Q: How can a small protein grip a surface where positively charged side chains surround exposed strands and nonpolar patches? The target is the copper resistance protein CopC from Alphaproteobacteria.

Target sequence: MKPILLAGLLFLGATTAFAHSKLNTTEPADGAVLVQAPARIVLSFAKRIRLTKVRLRRGDNDAVDLDLTRHKGFATRFAIALPGRGRGLYRIEWRGLAADGHAMRGSFEFRVK

Starting minibinder: MISVYEDEEGYYVFYDPETGIYYRPYLGEMFEVAPSEDFTFLEELEDYEEVFEDYVEERRRQQ

In silico complex, binder last:
């Protein structure tokens, strides 16, 4: 019975180490709760990406495009100005072109008390 | 203004409404491709030429 437990542990260890090809981190972190809206958001990626769209949705309002004029070119990190202030849910949706031609996309959210 | 689509395999396709031509970025170039009902609209881009130039340069840098 002991060999079965060892095999299970080895299997679990192997599967968790290999998921690194996507959006790495955000500032604010996804799900964060803040007391004040930040002046900018930061998207960090594992690989270089040409960011083509970032939208902010506040609560149930229609999404607005964020200004990417200072974020041309392939990069791994984008610090993007966040318009507006106020309490509530901020949902960020993004899209970009990978160097191999694939479309990449994702989202994250944070709340301001 | 140019339209951006995603093809069935998840690649970007650019559409220039002034010429009516679709382009796919591949291996550091932009290839004309046939229209397809399977293209999914993603967004409009104002800066298509800059995106194309950035793509070509990035592919060159990776060689």

A: The starting design sets acidic side chains against the charges and pairs its second strand with the target's backbone. All structures and binding effects here are computed inferences, not observations. Each trial mutates the binder and is compared with the working design, the best so far.

Q: Is the E6P variant better, worse or the same?

A: The same, by prediction. Glu6, on the first strand, touches target Ala103 and forms a salt bridge with Arg105. Proline keeps neither contact, while binder Glu43 finds target Arg55, which may compensate. Glu6 stays.

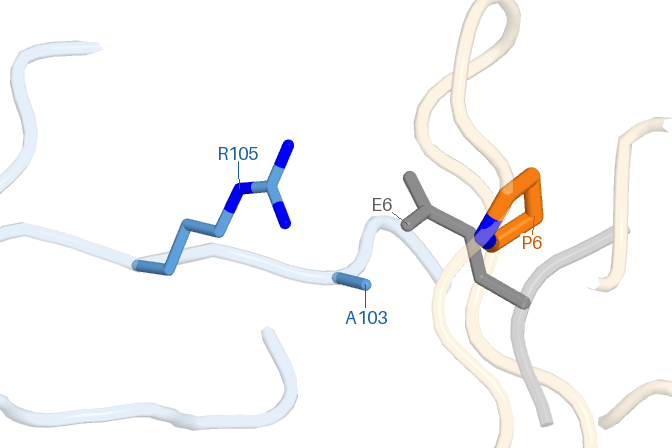
E6P near target Ala103 and Arg105, with the old side chain gray, the new orange and target residues blue. Here and below, any dashes link polar atoms that lie close in one sampled model; the discussion ignores those that don't recur across predictions.

Q: Does D47E make a weaker binder?

A: No, predicted binding is about unchanged. Asp47, in a loop, pairs with target Arg50 and Lys72. The longer glutamate holds neither steadily, so those salt bridges seem dispensable. Asp47 stays.

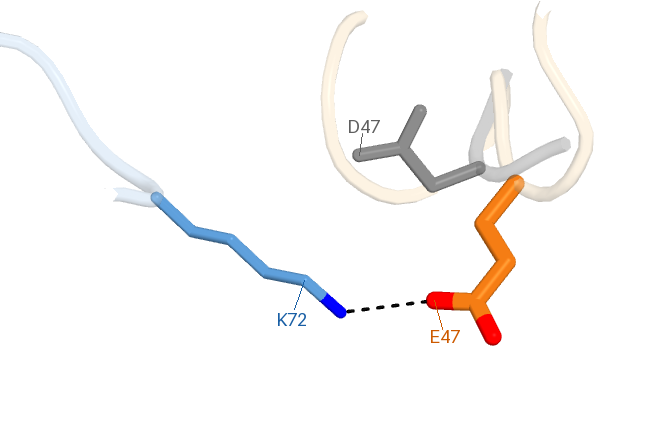
D47E near target Lys72, with the old binder laid onto the new pose.

Q: How would binding shift with D47I?

A: It would likely weaken, and no reliable pose emerges. Isoleucine removes the charge that glutamate keeps, suggesting that an acid suits this positive neighborhood even without steady pairing.

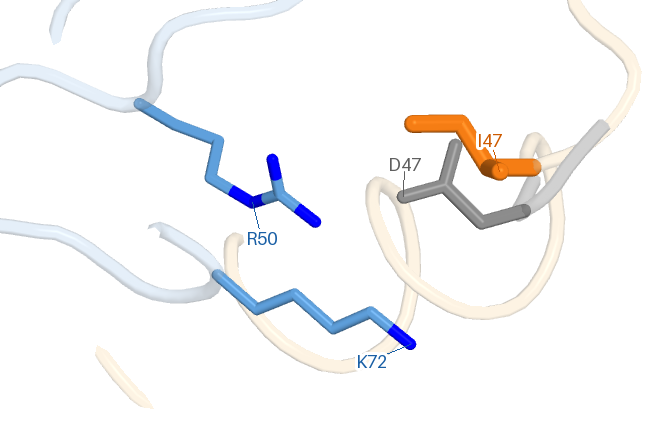
D47I near target Arg50 and Lys72.

Q: Would binding suffer with L45Y/V51R?

A: Yes, severely, in the prediction. Leu45, on the fifth strand, touches target Thr52, and Val51, on the helix, touches target Arg50. The variant's placement is uncertain. Arginine beside arginine could repel, but either mutation may be responsible.

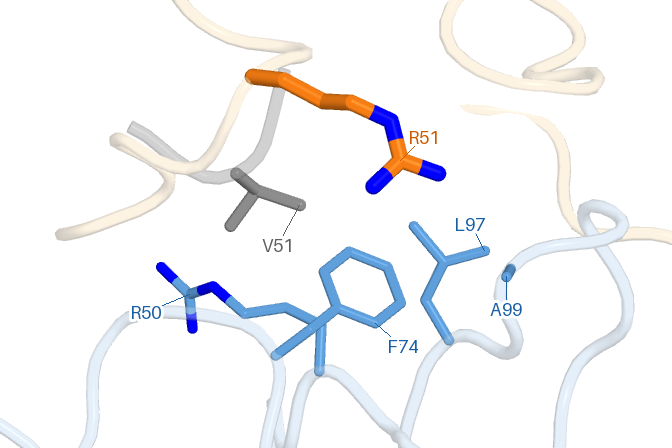
V51R laid onto the earlier pose, near target Arg50, Phe74, Leu97 and Ala99.

Q: Is L45P better, worse or the same?

A: Predicted to be about the same. Proline gives up the contact with target Thr52, and binder Asp47 loses target Lys72. Neither appears essential, but Leu45 stays.

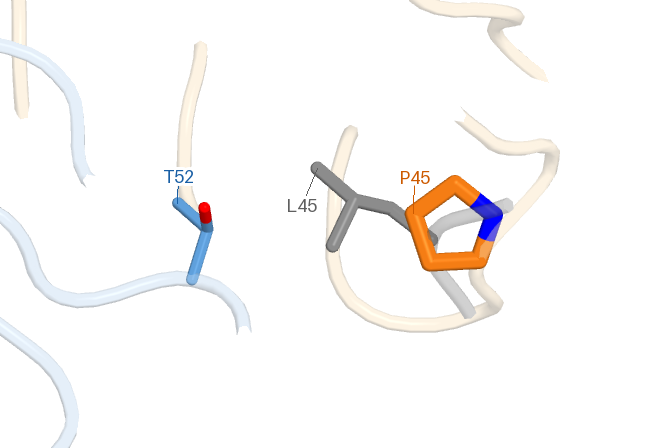
L45P near target Thr52.

Q: Does Y11R weaken binding?

A: No, computed binding hardly changes. On the second strand, arginine lies against target Gly101 and His102 just as tyrosine does, so a ring seems unnecessary. Tyr11 stays.

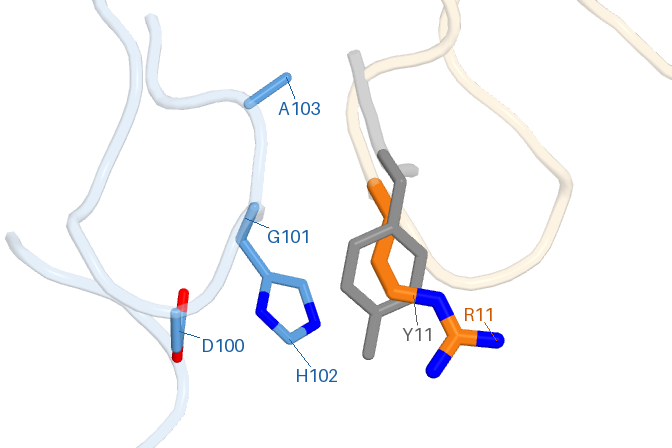
Y11R near target Gly101 and His102.

Q: How would binding shift with Y11N/Y12L?

A: It would likely weaken, with no dependable pose. Tyr12 hydrogen-bonds to target Thr52 and the Gly96 backbone, touches Leu97 and Ala103, and pairs its backbone with Gly101. Leucine lacks its ring and hydroxyl, a plausible cost, though the shorter Asn11 may contribute.

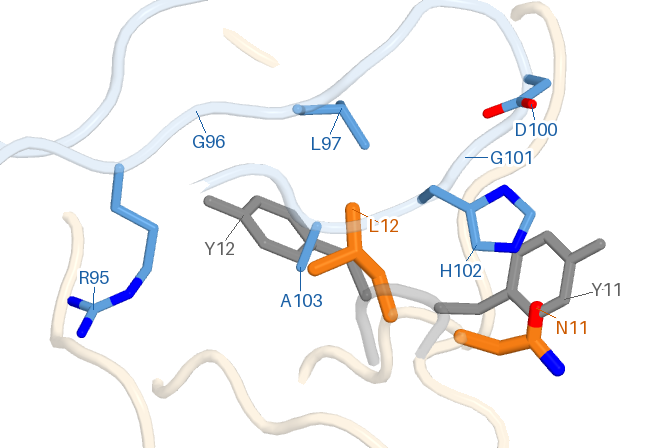
Y11N/Y12L laid onto the earlier pose, near target Gly96, Leu97, Gly101, His102 and Ala103.

Q: Would binding suffer with L45E?

A: Yes, it is expected to, and the pose becomes uncertain. Since proline can forgo the contact with target Thr52, the trouble may be the added charge near binder Glu43 and Asp47.

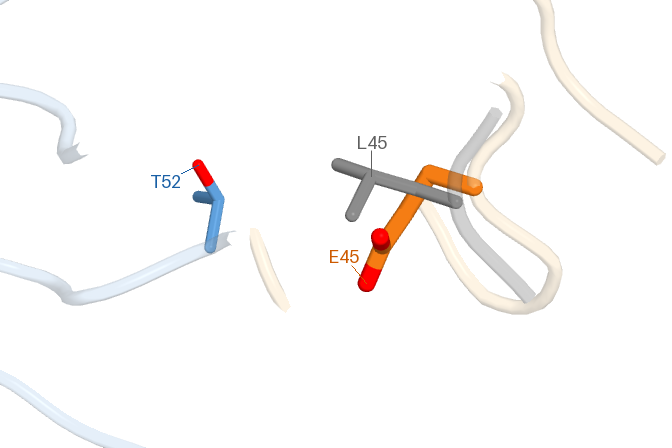
L45E near target Thr52.

Q: Is L42Q better, worse or the same?

A: The same, as modelled. On the fifth strand, Leu42 rests against target Arg95, and glutamine hydrogen-bonds to it instead, apparently an even trade. Leu42 stays.

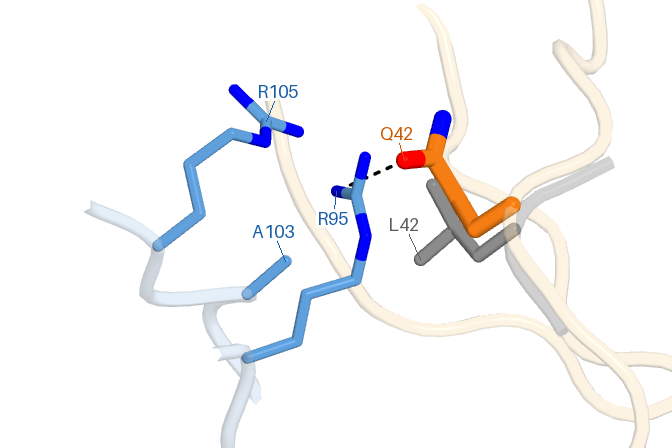
L42Q near target Arg95, Ala103 and Arg105.

Q: Does L45S/D54N weaken binding?

A: Yes, predicted binding is far weaker, without a trustworthy pose. Asp54, on the helix, forms a salt bridge with target Arg50, hydrogen-bonds to the Gly73 backbone and touches Phe74. Asparagine removes its charge while serine makes position 45 polar, and their effects cannot be separated.

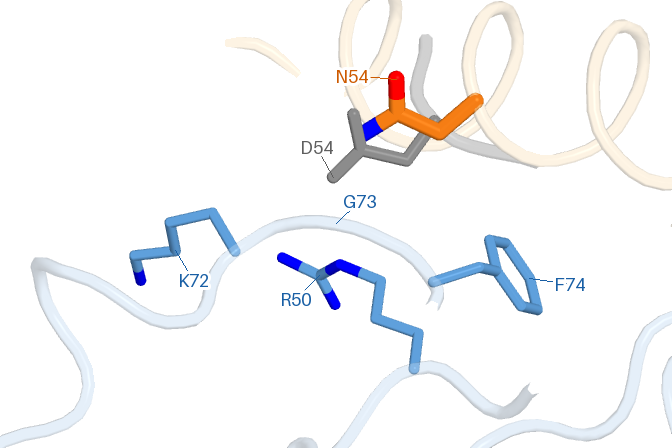
D54N near target Arg50, Lys72, Gly73 and Phe74.

Q: How would binding shift with R24H/D54A?

A: It would probably not shift. Position 24, on the third strand, has no steady target contact either way. Ala54 keeps only target Phe74, while binder Tyr12 trades its hydrogen bonds to target Thr52 and Gly96 for one to the Ala98 backbone. Asp54's charge thus looks dispensable in this pairing. Neither mutation is kept.

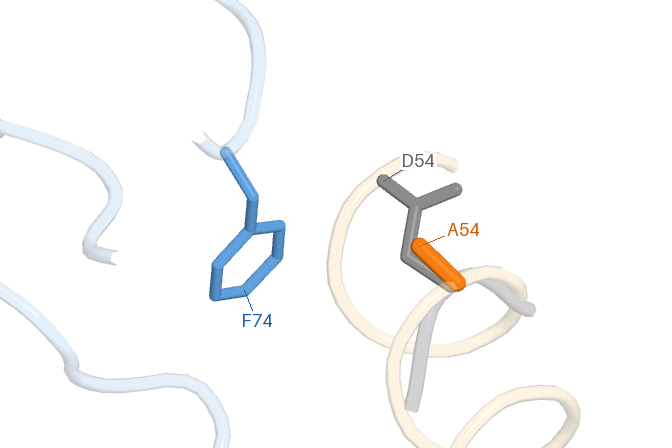
D54A near target Phe74, with the old binder laid onto the new pose.

Q: Would binding suffer with D54T/E58Q?

A: Yes, by prediction, and the binder has no clear placement. Glu58, on the helix, pairs with target Arg48 and touches Phe74. Neutralizing both acids may cost too much attraction, or branched threonine may strain the helix.

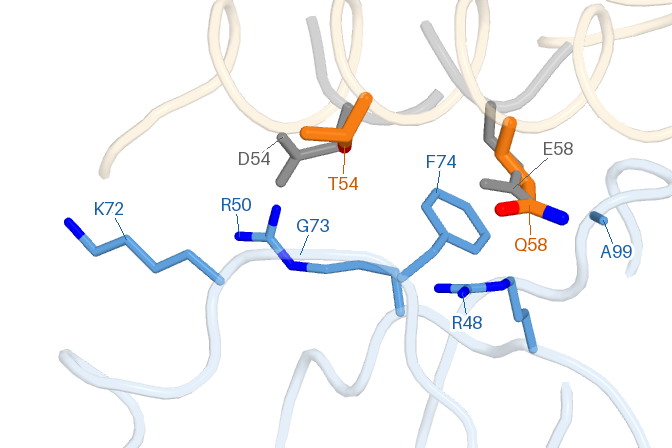
D54T/E58Q near target Arg48, Arg50 and Phe74.

Q: Is E50D/E58R better, worse or the same?

A: Predicted to be worse, with an unresolved pose. Aspartate shortens the helix residue that pairs with target Lys72, and Arg58 puts a positive charge where target Arg48 had an acidic partner. Repulsion is plausible, but neither mutation is isolated.

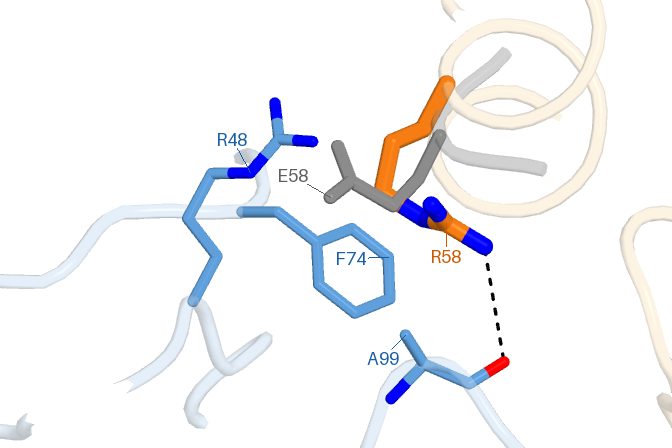
E58R near target Arg48, Phe74 and Ala99.

Q: Does P25S weaken binding?

A: No, modelled binding stays level. Pro25, on the third strand, only grazes target Leu97 and Gly101. Serine hydrogen-bonds to the Gly101 backbone, and binder Leu27 pairs its backbone with target Asp100, but binder Tyr12 loses its hydrogen bond to target Gly96. Pro25 stays.

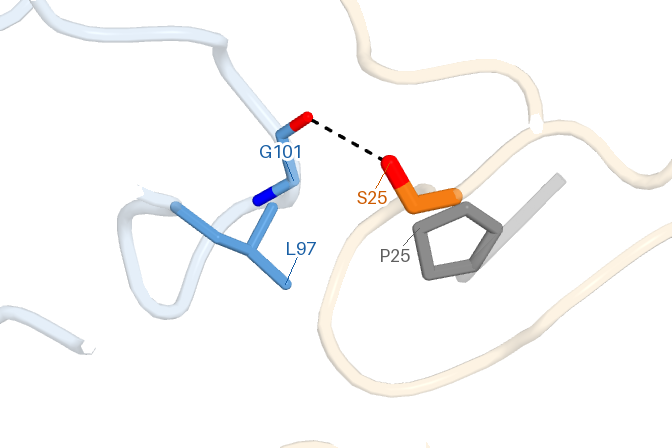
P25S near target Leu97 and Gly101.

Q: How would binding shift with P25L?

A: It would probably strengthen. Leucine settles against target Leu97. Binder Leu27 again pairs with target Asp100, but serine achieves that too, so the nonpolar contact is the likelier advantage. P25L enters the working design.

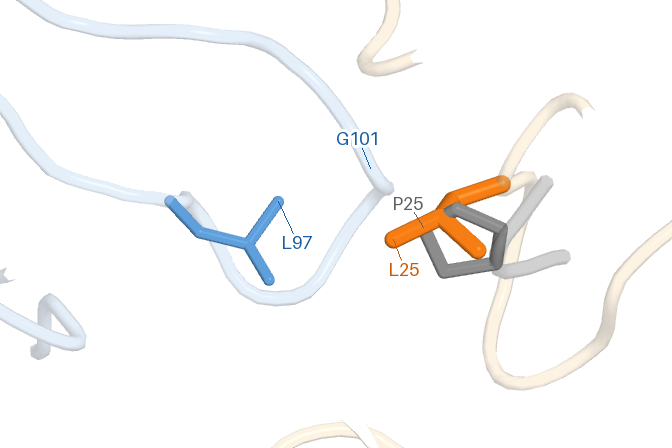
P25L near target Leu97 and Gly101.

Q: Would binding suffer with Y55F?

A: No, predicted binding improves greatly. Tyr55, on the helix, now touches target Leu97, Ala99 and Gly101. Phenylalanine keeps these and adds Phe74 and Asp100. Without a hydroxyl to bury, the ring probably fits this largely nonpolar patch better. Y55F is carried forward.

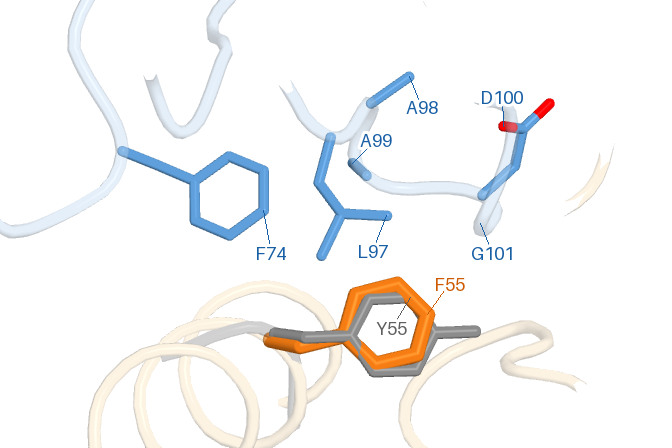
Y55F near target Phe74, Leu97, Ala99, Asp100 and Gly101.

Q: Is E6Y better, worse or the same?

A: Far worse, by prediction. Tyrosine only brushes target Ala103 and Arg105, losing the salt bridge, and binder Leu27 lets go of target Asp100. Proline loses that bridge harmlessly in the starting design, so the bulky ring may be to blame, or the bridge may matter more now. Glu6 stays.

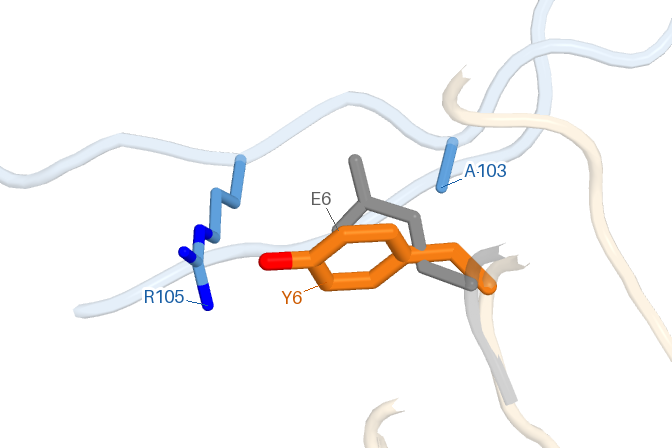
E6Y near target Ala103 and Arg105.

Q: Does E8K/Y48W weaken binding?

A: No, it is predicted to strengthen it. Neither loop position 8 nor helix position 48 steadily touches the target, before or after, so contacts do not explain the gain. Both join the working design, with neither credited alone.

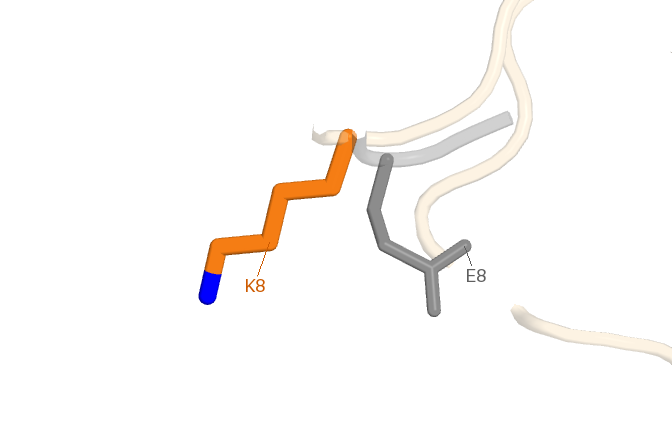
E8K, with no target residue close enough to be drawn.

Q: How would binding shift with V51A?

A: It would likely weaken sharply. Val51 now touches target Arg50 and Thr52. Alanine retains only Arg50, and binder Tyr12 loses contact with target Gly96. The smaller side chain probably leaves a gap. Val51 stays.

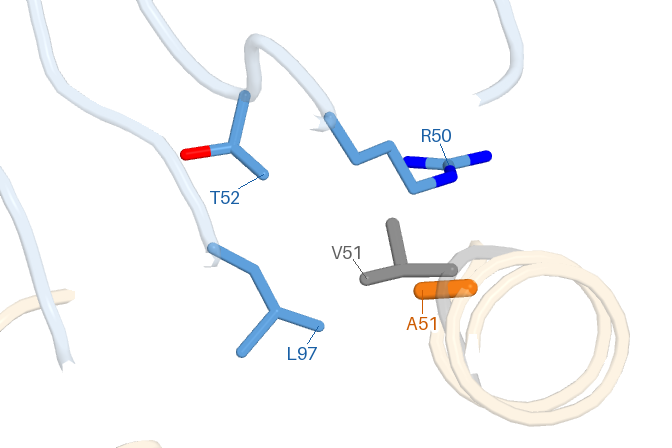
V51A near target Arg50, Thr52 and Leu97.

Q: Which design comes out best?

A: The one carrying E8K/P25L/Y48W/Y55F, predicted to bind far better than the start, with a confidently modelled interface.

Its sequence: MISVYEDKEGYYVFYDPETGIYYRLYLGEMFEVAPSEDFTFLEELEDWEEVFEDFVEERRRQQ

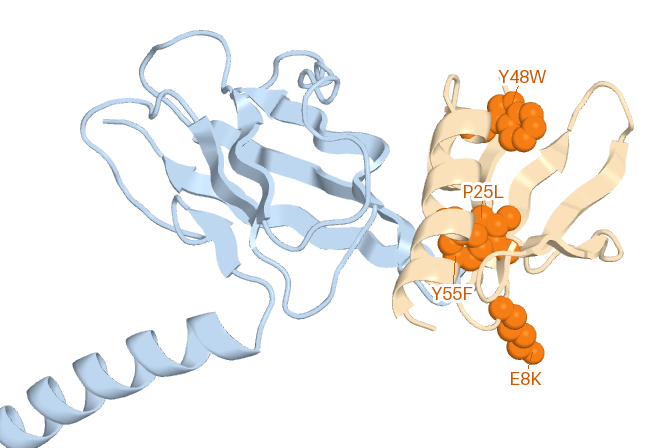
The final complex, with the target pale blue, the binder pale orange and side chains that differ from the start as orange spheres.

Q: What does this target want from a binder?

A: The predictions favor a well-filled nonpolar center: binder Leu25 against target Leu97, Phe55 between target Phe74 and Leu97, and Val51 against target Arg50 and Thr52. Backbone hydrogen bonds align it, joining binder Gly10, Tyr12 and Leu27 to target Ala103, Gly101 and Asp100, respectively. Tyr12 also hydrogen-bonds to target Thr52, although its side chain is never changed alone.

Around the rim, they favor keeping acids: binder Glu6 facing target Arg105, Asp47 and Glu50 facing Lys72, Asp54 facing Arg50, and Glu58 facing Arg48. Several of these salt bridges seem individually expendable, and binder positions 11 and 42 each tolerate a different chemistry.

They disfavor tyrosine at binder positions 6 and 55, glutamate at 45, isoleucine at 47 and alanine at 51. Arginine at 51 or 58 also looks risky, though that evidence comes only from paired mutations.